The starting design is an antibody Fv modelled against a Jiv domain-containing protein (cleavage inducing molecular chaperone) from Macrostomum lignano, possibly just one domain of it.

Target: MAQLAADLQLAVHRLPCARCSGRHLWLPTDLSPQAARYCSACRVRHPAQDGDLWAESRLLGLRRVFLACQDGRVCQVNELARCQAELFAKLQPDCHRCQLRRAEAAPPYRFVYRK

Starting design: VH: EVQLVESGGGLIQPGGSLRLSCVVSGFTLSDSDMSWIRQAPGKGLEWVSVIEKSGDIYYADSVKGRFTISRDSSQNTLYLQMNSLRAEDTAVYYCARVSVKGQAWGQGTLVTVSS VL: DIQMTQSPSPLSASVGDRVTITCQASQDIDDYLNWYQQKPGKAPKLLIHDASSLLAGVPSRFSGSGSGTDFTFTISSLQPEDIATYYCQQIYDDTLTFGGGTKVEIK

Here is the predicted structure of the unmutated complex.
């Protein structure tokens, strides 16, 4: 029963991918949307809007983390970013402005750069 | 040039406390992710704690609640406060800045916890 | 807690031999794996990050490969200065777990 409940919970967090037709984990984090996006210029975590996607450099570049704000939750989306590497590789980590946003209200999501 | 110098190690009884210091030069401490890594005599490596430039902190499970990492940027010093010490905490403790671009390690300071 | 299992340990080889060390993670860690070298009496030194990316100044005889759960570190032609203990480390989650190490000795 415990393993089945855990499997179902992970399945809820797997969302379809517009590029590969598979599903990727959107792993919930403990970050609050009100203090979500780390900015090295300001040395604080700025608020995230629903639909924001951004990159952070952790451990001095040894660990790159890609994050998204969806439905009031901040999630790690490293699987998605690996699948859509061309799109996510251009993100500047720890940037003051959020560079990428979700373009669709429902899955499978498409993503576009902000102006 | 980059230098890291640990101090504060020594012999302490179980249940005691020690504070390790790591004085840095050649870079700005608050712009770096810094780690404490330990090695028991004749044994392998264990990371102990990380403080990221964002201020985010994480600890190994074996030290959570007993150890506190902190930094004082005005003194260019990284600290590890170690409380409720146990025999299994006996190790050489290194401070380090490890990155994809390069690395710097201190010489290590020995902590011995023995009756 | 992600467990990292290294083998063999220890390992003896001759100068010029190809040396292979394996590291197995208890779960999928993508390519978030580091390899360190520690010479006797010295602090550790990071050689490889992201499973296969060499840091600047690391000799090309060192290489890494793998993803998921199974990883390999290779010295293509062992040199006398490569006597050391080699550690893998996962950086996939916040526990940052090291493997137990592989001591490489010259026969």
């Amino acid at each position: 029963m415990a393993q089945l409940a855990a499997d179902l919970q992970l399945a809820v967090h797997r969302l379809p991918c517009a590029r590969c037709s598979g599903r990727h984990l959107w792993l919930p984090t403990d970050l609050s949307p009100q203090a979500a996006r780390y900015c090295s210029a300001c040395r604080v975590r700025h608020p995230a809007q629903d639909g924001d996607l951004w990159a952070e450099s952790r451990l001095l570049g040894l660990r790159r983390v890609f994050l998204a704000c969806q439905d009031g939750r901040v999630c790690q989306v490293n699987e998605l970013a690996r699948c859509q590497a061309e799109l996510f590789a251009k993100l500047q980590p720890d940037c003051h402005r959020c560079q990428l946003r979700r373009a669709e209200a429902a899955p499978p999501y498409r993503f576009v750069y902000r102006k | 040039e980059v230098q890291l110098v640990e101090s504060g190690g020594g012999l302490i009884q179980p249940g005691g406390s020690l504070r390790l210091s790591c004085v840095v030069s050649g870079f700005t401490l608050s712009d770096s992710d810094m780690s404490w890594i330990r090695q028991a005599p004749g044994k392998g490596l264990e990371w102990v704690s990380v403080i990221e430039k964002s201020g985010d902190i994480y600890y190994a499970d074996s030290v959570k609640g007993r150890f506190t990492i902190s930094r004082d940027s005005s003194q260019n010093t990284l600290y590890l406060q170690m409380n409720s010490l146990r025999a299994e905490d006996t190790a050489v403790y290194y401070c380090a800045r490890v990155s994809v671009k390069g690395q710097a390690w201190g010489q290590g300071t020995l902590v011995t916890v023995s009756s | 807690d992600i467990q990292m299992t290294q083998s063999p340990s220890p390992l003896s080889a001759s100068v010029g031999d190809r040396v292979t060390i394996t590291c197995q993670a208890s779960q999928d860690i993508d390519d978030y794996l580091n390899w360190y070298q520690q010479k006797p009496g010295k602090a550790p030194k990071l050689l490889i990050h992201d499973a296969s990316s060499l840091l600047a100044g690391v000799p090309s005889r060192f290489s890494g490969s793998g993803s998921g759960t199974d990883f390999t570190f290779t010295i293509s032609s062992l040199q006398p200065e490569d006597i050391a203990t080699y550690y893998c480390q996962q950086i996939y989650d916040d526990t940052l777990t090291f493997g137990g190490g592989t001591k490489v000795e010259i026969k």

All structures and outcomes here are computed, reflecting predicted interface quality with no experimental support. Residues are numbered sequentially along each chain, not by an antibody scheme.

The Fv sits around a hydrophobic stretch of the target, L59 to L62. VH D33 and V100 hydrogen-bond to its backbone, while side chains from both VH and VL cover its leucines. Around it, VH D31, E52 and D56 and VL D94 form salt bridges with target R43, R58, R45 and R63, respectively. Each design is made from, and compared with, the best so far, called the parent sequence.

What happens when VH Y58F/R97K is combined with VL I91F?

Prediction: The design is a poorer predicted binder. In the parent sequence, VH R97 lies against target L60, VL I91 meets target L59 and L62, and VH Y58 has no steady partner. A rigid phenylalanine at VL 91 may crowd the leucines, but the model cannot place this design reliably, and no single substitution can be blamed.

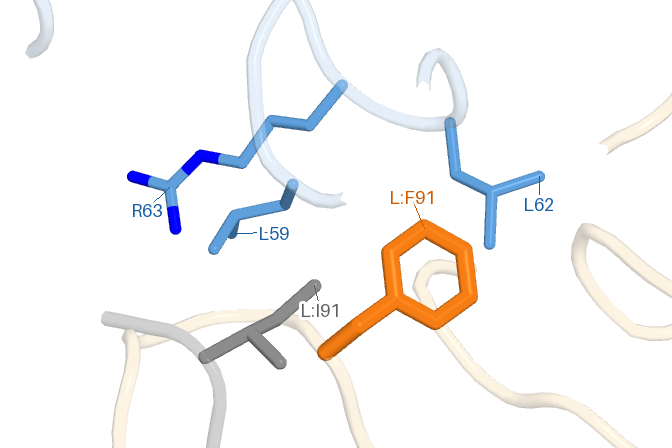
VL I91F near target L59, L62 and R63, with the old side chain gray, the new one orange and the target's residues blue. The close-ups each come from a single predicted structure, whose polar contacts are dashed; the text counts only contacts that most of the models share.

What does VL I91Y do alone?

Prediction: Predicted affinity falls. The isoleucine nestles between target L59 and L62, whereas tyrosine yields no dependable binding arrangement. Together with the phenylalanine design, this suggests too little room there for an aromatic ring.

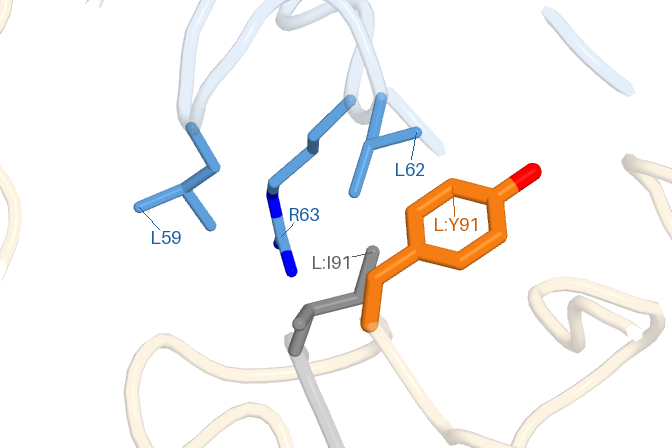
VL I91Y beside target L59, L62 and R63.

How does VH S30G/K53P/Y58F fare?

Prediction: It underperforms in silico. VH K53 rests on target Y38 and hydrogen-bonds to the backbone of target S57, while VH S30 only grazes target R43. Proline cannot donate a hydrogen bond and restricts the loop, and glycine adds flexibility. Either could matter, but the new pose is uncertain and the three effects cannot be separated.

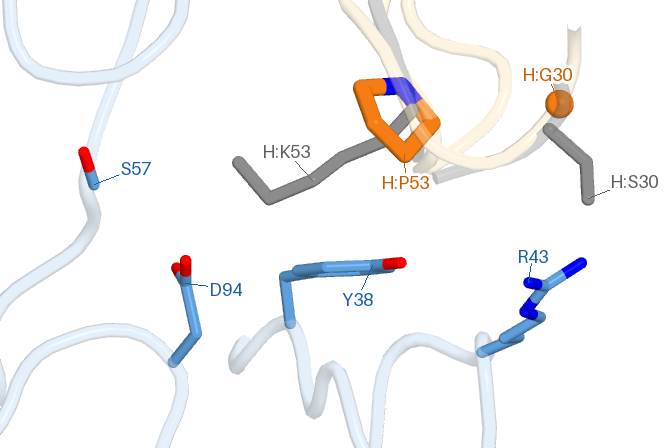
VH S30G/K53P with target Y38, R43, S57 and D94.

What follows from VL D94Q, an amide for an acid?

Prediction: The design is less likely to bind, by the model. VL D94 forms a salt bridge with target R63, which neutral glutamine cannot reproduce. Lost charge attraction is the likely cause, though no trustworthy pose emerges to show it.

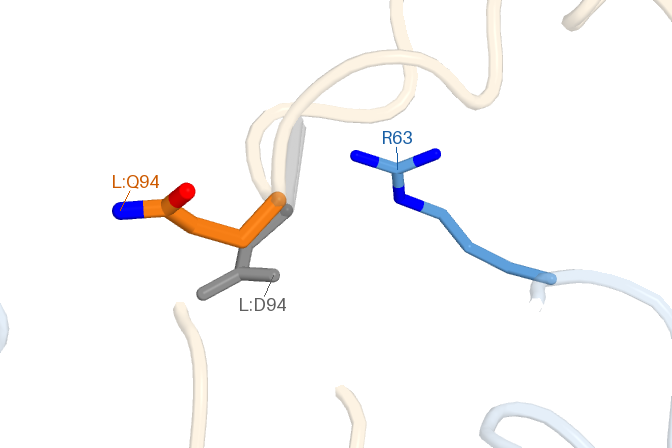
VL D94Q next to target R63.

Suppose the substitution is VH S54F: what then?

Prediction: Predicted affinity drops. The serine sits against target Y38, and with phenylalanine the model finds no convincing fit. Aromatic rings can stack, but a space that suits serine may be too tight for that.

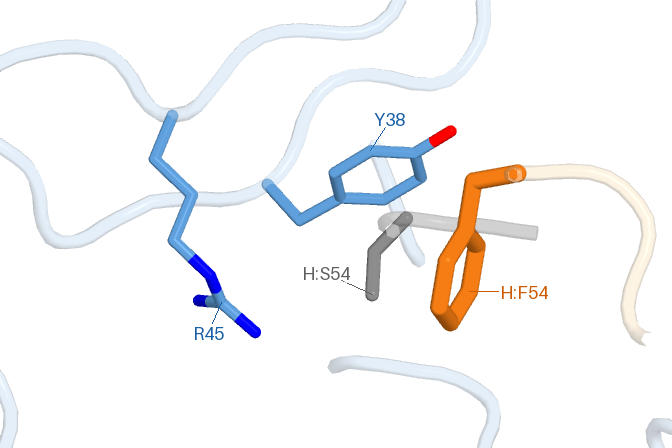
VH S54F near target Y38 and R45.

And what about VH S54D?

Prediction: This too is a poorer predicted binder. Aspartate might be expected to suit nearby target R45, yet the serine's contact with target Y38 gives way to an unsettled pose. Since both a ring and a charge lose, the position seems to prefer something small and neutral.

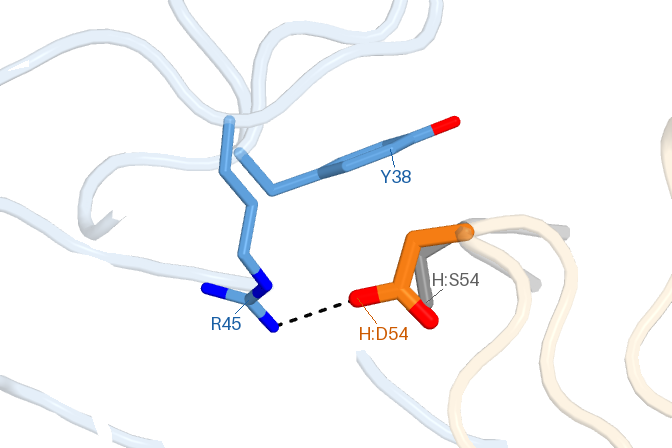
VH S54D near target Y38 and R45.

How does the model respond to VL N34D/D50H/D93Q?

Prediction: The design underperforms in silico. VL N34 and D50 only brush target L62, as VL D93 does target R63, and the new design cannot be placed with confidence, so contacts explain little. Removing two acids near arginines while adding one beside a leucine may be unfavorable.

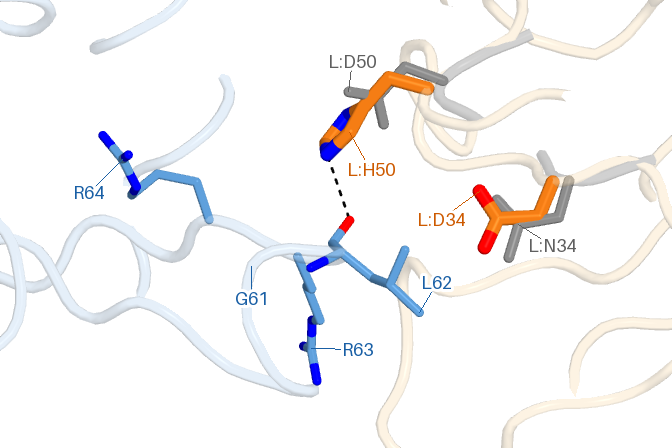
VL N34D/D50H with target G61, L62, R63 and R64.

What comes of VH D56E/V100F with VL D31Q?

Prediction: Binding becomes less likely, by the model. VH D56 pairs with target R45, and VH V100 lies on target G61 and L62 while bonding backbone to backbone with target L60. VL D31 has no stable contact. A longer acid or a bulkier ring could upset the fit, but with no reliable new pose the cause stays open.

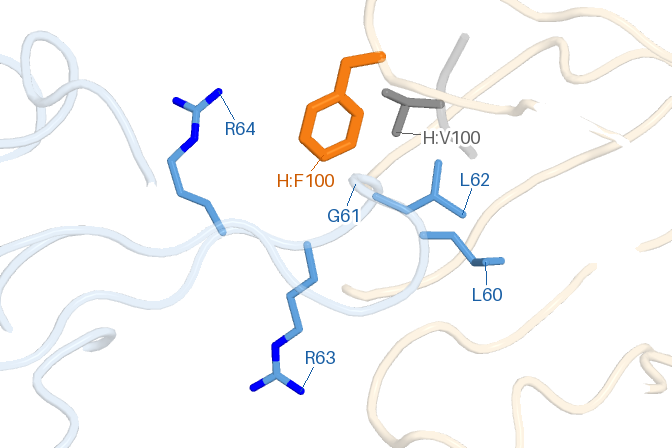
VH V100F beside target L60 through R64.

Where does VH S54D/D56E with VL N34S lead?

Prediction: Predicted affinity falls. The original residues meet target Y38, R45 and, faintly, L62, respectively, and the contacts of their replacements are unresolved. VH S54D already loses alone, and its two companions do not rescue it.

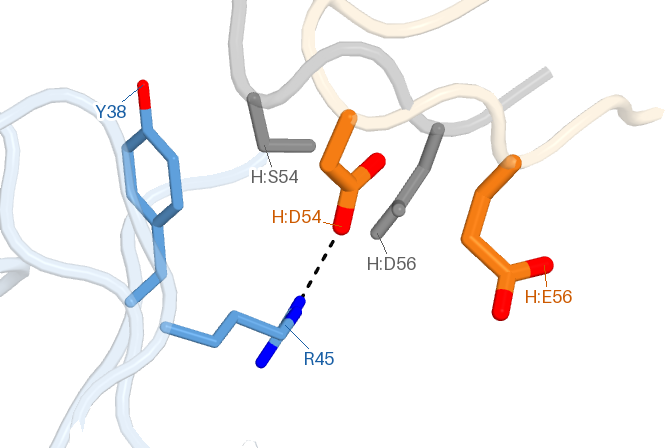
VH S54D/D56E with target Y38 and R45.

What if one aromatic replaces another, in VL Y32W?

Prediction: The result is a poorer predicted binder. The tyrosine hydrogen-bonds to the backbone of target R64. Tryptophan is larger and has no hydroxyl, so it plausibly cannot keep that bond, although its placement is uncertain.

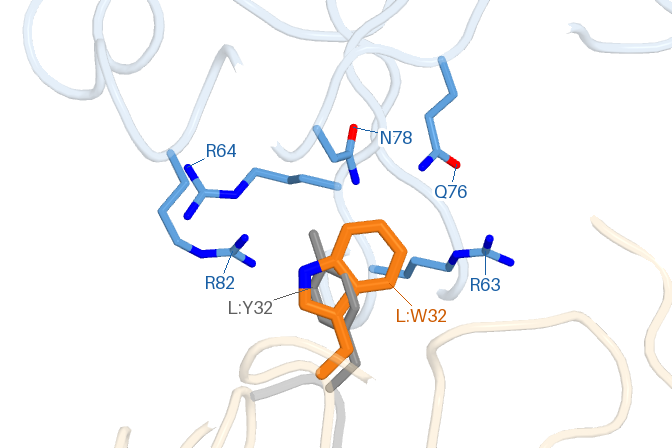
VL Y32W among target R63, R64, Q76, N78 and R82.

What is the effect of VH D33S?

Prediction: Predicted affinity rises, and this becomes the parent sequence. Serine stays against target L60 but gives up the aspartate's hydrogen bonds to the backbone of target L59 and L60. VH E52 now bonds to the L59 backbone, losing its salt bridge with target R58, and VH K53 leaves target Y38. Meanwhile VL D30 and D31 gain salt bridges with target R82 and R64. The benefit seems to lie in this wider resettling more than in the serine's own contact.

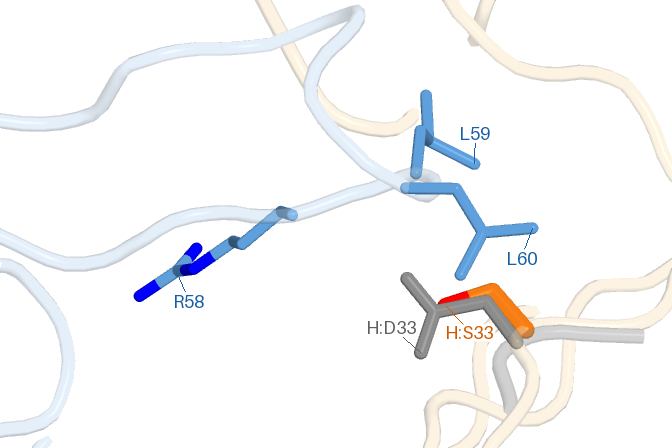
VH D33S beside target R58, L59 and L60.

How do three aromatics, VH D31Y/S33F/V98F, compare with this parent sequence?

Prediction: The design is a far poorer predicted binder. Tyrosine removes the charge that pairs with target R43, and phenylalanines replace compact residues lying on target L60 and L62. No credible pose remains, perhaps because crowding and lost charge add up.

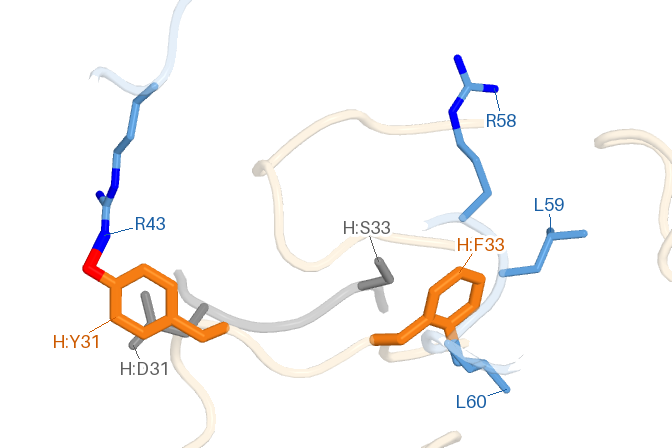
VH D31Y/S33F with target R43, R58, L59 and L60.

What about VH E52N/V98L with VL I91T?

Prediction: Predicted affinity falls sharply. VH E52 lies along target R58 and bonds to the target L59 backbone. VH V98 and VL I91 both touch target L62, and I91 also makes a backbone hydrogen bond with target R63. Reshaping three central contacts at once may be too disruptive, but the design has no dependable pose to show which matters.

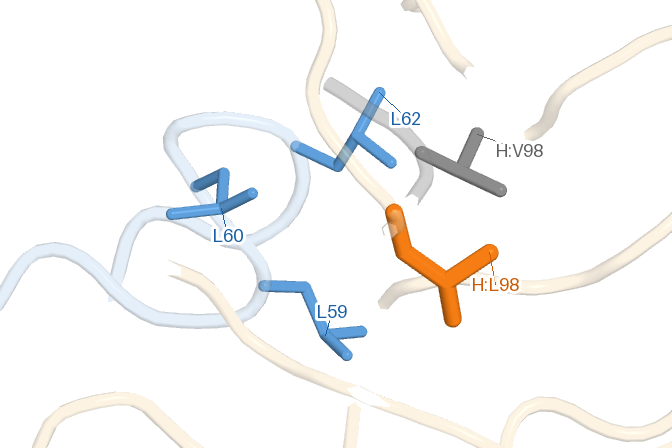
VH V98L, laid onto the parent sequence's pose, with target L59, L60 and L62.

What does the framework substitution VL H49L do?

Prediction: It underperforms in silico. Histidine presses against target L62, which leucine hardly reaches. VL D31 gains a salt bridge with target R82, but VL D31 and Y32 lose their bonds to target R64, and VH S33 slips off target L60. Shape appears to count for more than hydrophobicity here.

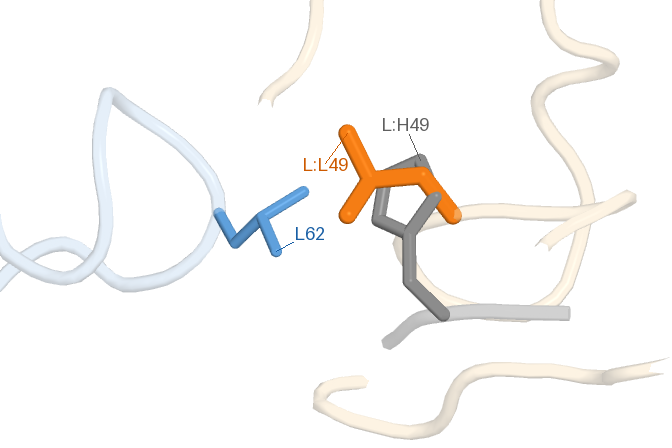
VL H49L next to target L62.

How does VL L96M fare?

Prediction: It is a better predicted binder and joins VH D33S in the parent sequence. Both side chains lie against target L59. With methionine, VH E52 also closes on L59, VL I91 meets target R63, and a backbone hydrogen bond with R63 passes from VL Y92 to D93, while VL L46 leaves target L62. The flexible, unbranched side chain may let its neighbors settle more closely.

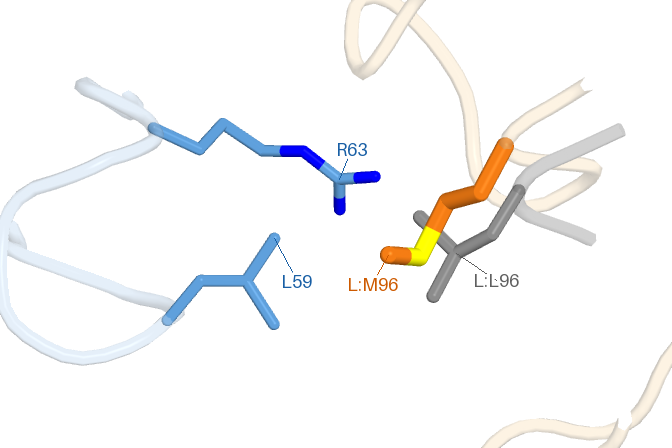
VL L96M near target L59 and R63.

What happens with VH S33D/V98G and VL I91S?

Prediction: The design outperforms the parent sequence in silico and replaces it. The restored VH D33 again hydrogen-bonds to the backbone of target L59 and L60. Glycine gives up the valine's contact with target L62 and only skims target L60 and G61. VL S91 loses the isoleucine's contacts with target L59 and R63, but keeps L62 and bonds to its backbone.

Elsewhere, VH S35 meets target L60 as VH R97 withdraws, and VH S99 trades packing on L60 for a backbone hydrogen bond. VH K53 bonds to the target S57 backbone, and VH E52 loses its packing against target L59. Smaller side chains may let the target loop seat differently, which could explain why aspartate is acceptable again, but the credit belongs to the three together.

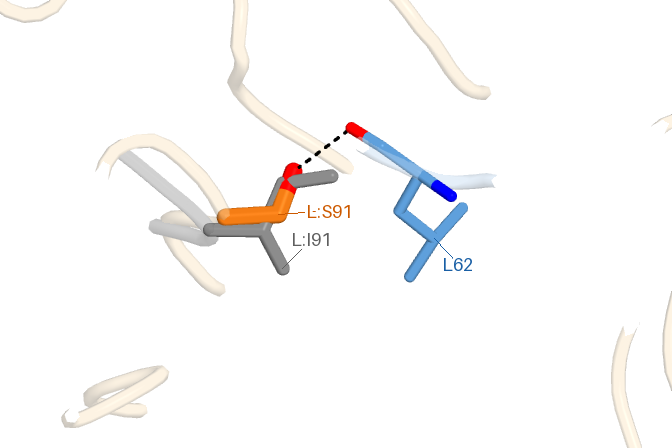
VL I91S beside target L62, with the earlier binder laid onto the new pose.

What results from VH S35Q/S99T with VL D93E?

Prediction: The design is less likely to bind, by the model. Glutamine keeps the contact with target L60, threonine keeps the backbone bond to L60 and adds another hydrogen bond, and either acid at VL 93 merely grazes target L59. These contacts do not explain the loss.

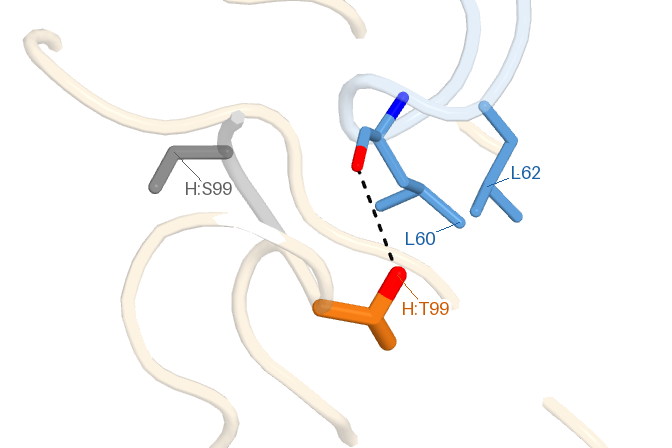
VH S99T near target L60 and L62, with the earlier binder laid onto the new pose.

What does VH M34L do?

Prediction: Predicted affinity is about unchanged, and the parent sequence stays. Both side chains make only glancing contact with target L60, so this hydrophobic exchange probably matters little to the interface.

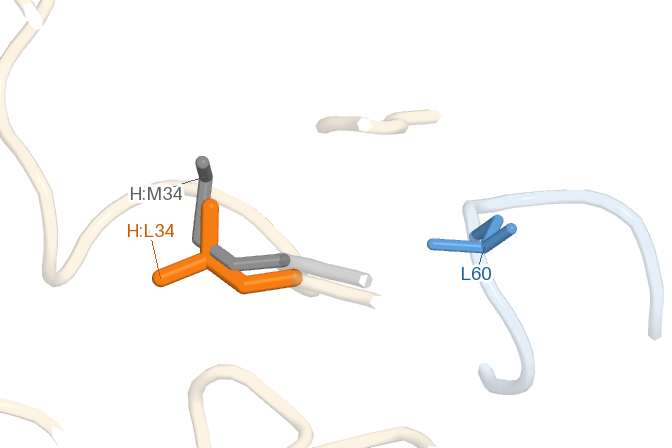
VH M34L near target L60.

The best design overall carries VH V98G and VL I91S/L96M, with VH 33 back at aspartate. It is a far better predicted binder than the start, though the model is only moderately confident of its interface.

Final design: VH: EVQLVESGGGLIQPGGSLRLSCVVSGFTLSDSDMSWIRQAPGKGLEWVSVIEKSGDIYYADSVKGRFTISRDSSQNTLYLQMNSLRAEDTAVYYCARGSVKGQAWGQGTLVTVSS VL: DIQMTQSPSPLSASVGDRVTITCQASQDIDDYLNWYQQKPGKAPKLLIHDASSLLAGVPSRFSGSGSGTDFTFTISSLQPEDIATYYCQQSYDDTMTFGGGTKVEIK

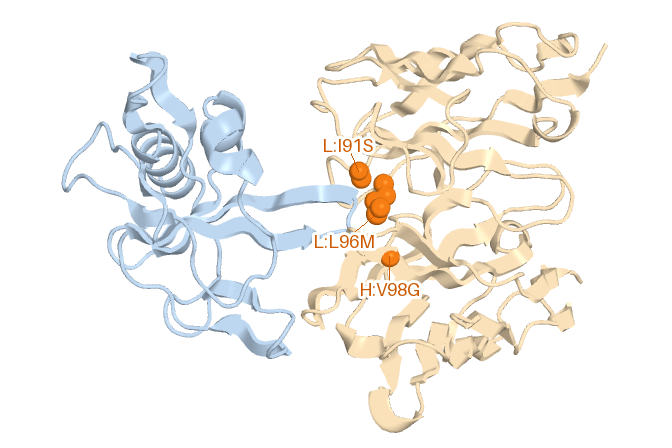
The whole final complex, with the target pale blue, the binder pale orange and the side chains that differ from the start as orange spheres.

What, then, does this target want from a binder? The predictions favor holding its L59 to L62 stretch by both backbone and side chains. VH D33, E52 and S99 and VL S91 supply the hydrogen bonds, while VH S35 and Y58 and VL N34 and M96 cover the leucines. Small residues at VH 98 and VL 91 are favored together with VH D33, although serine does better at VH 33 in the starting background. Flexible methionine suits VL 96.

Around that center, the predictions favor acids facing the target's arginines: VH D31 for R43, VL D28 and D30 for R82, and VL D50 for R64. They also favor keeping VH K53, which reaches target Y38, S57 and D94, a small neutral VH S54, and VL Y32 with its bonds to target R63 and R64. They argue against aromatic rings at VH 54 or VL 91, an aspartate at VH 54, tryptophan at VL 32, leucine at VL 49 and neutralizing VL D94. Added bulk at VH 33, 98 and 100 also looks unfavorable, though that evidence comes only from combined substitutions.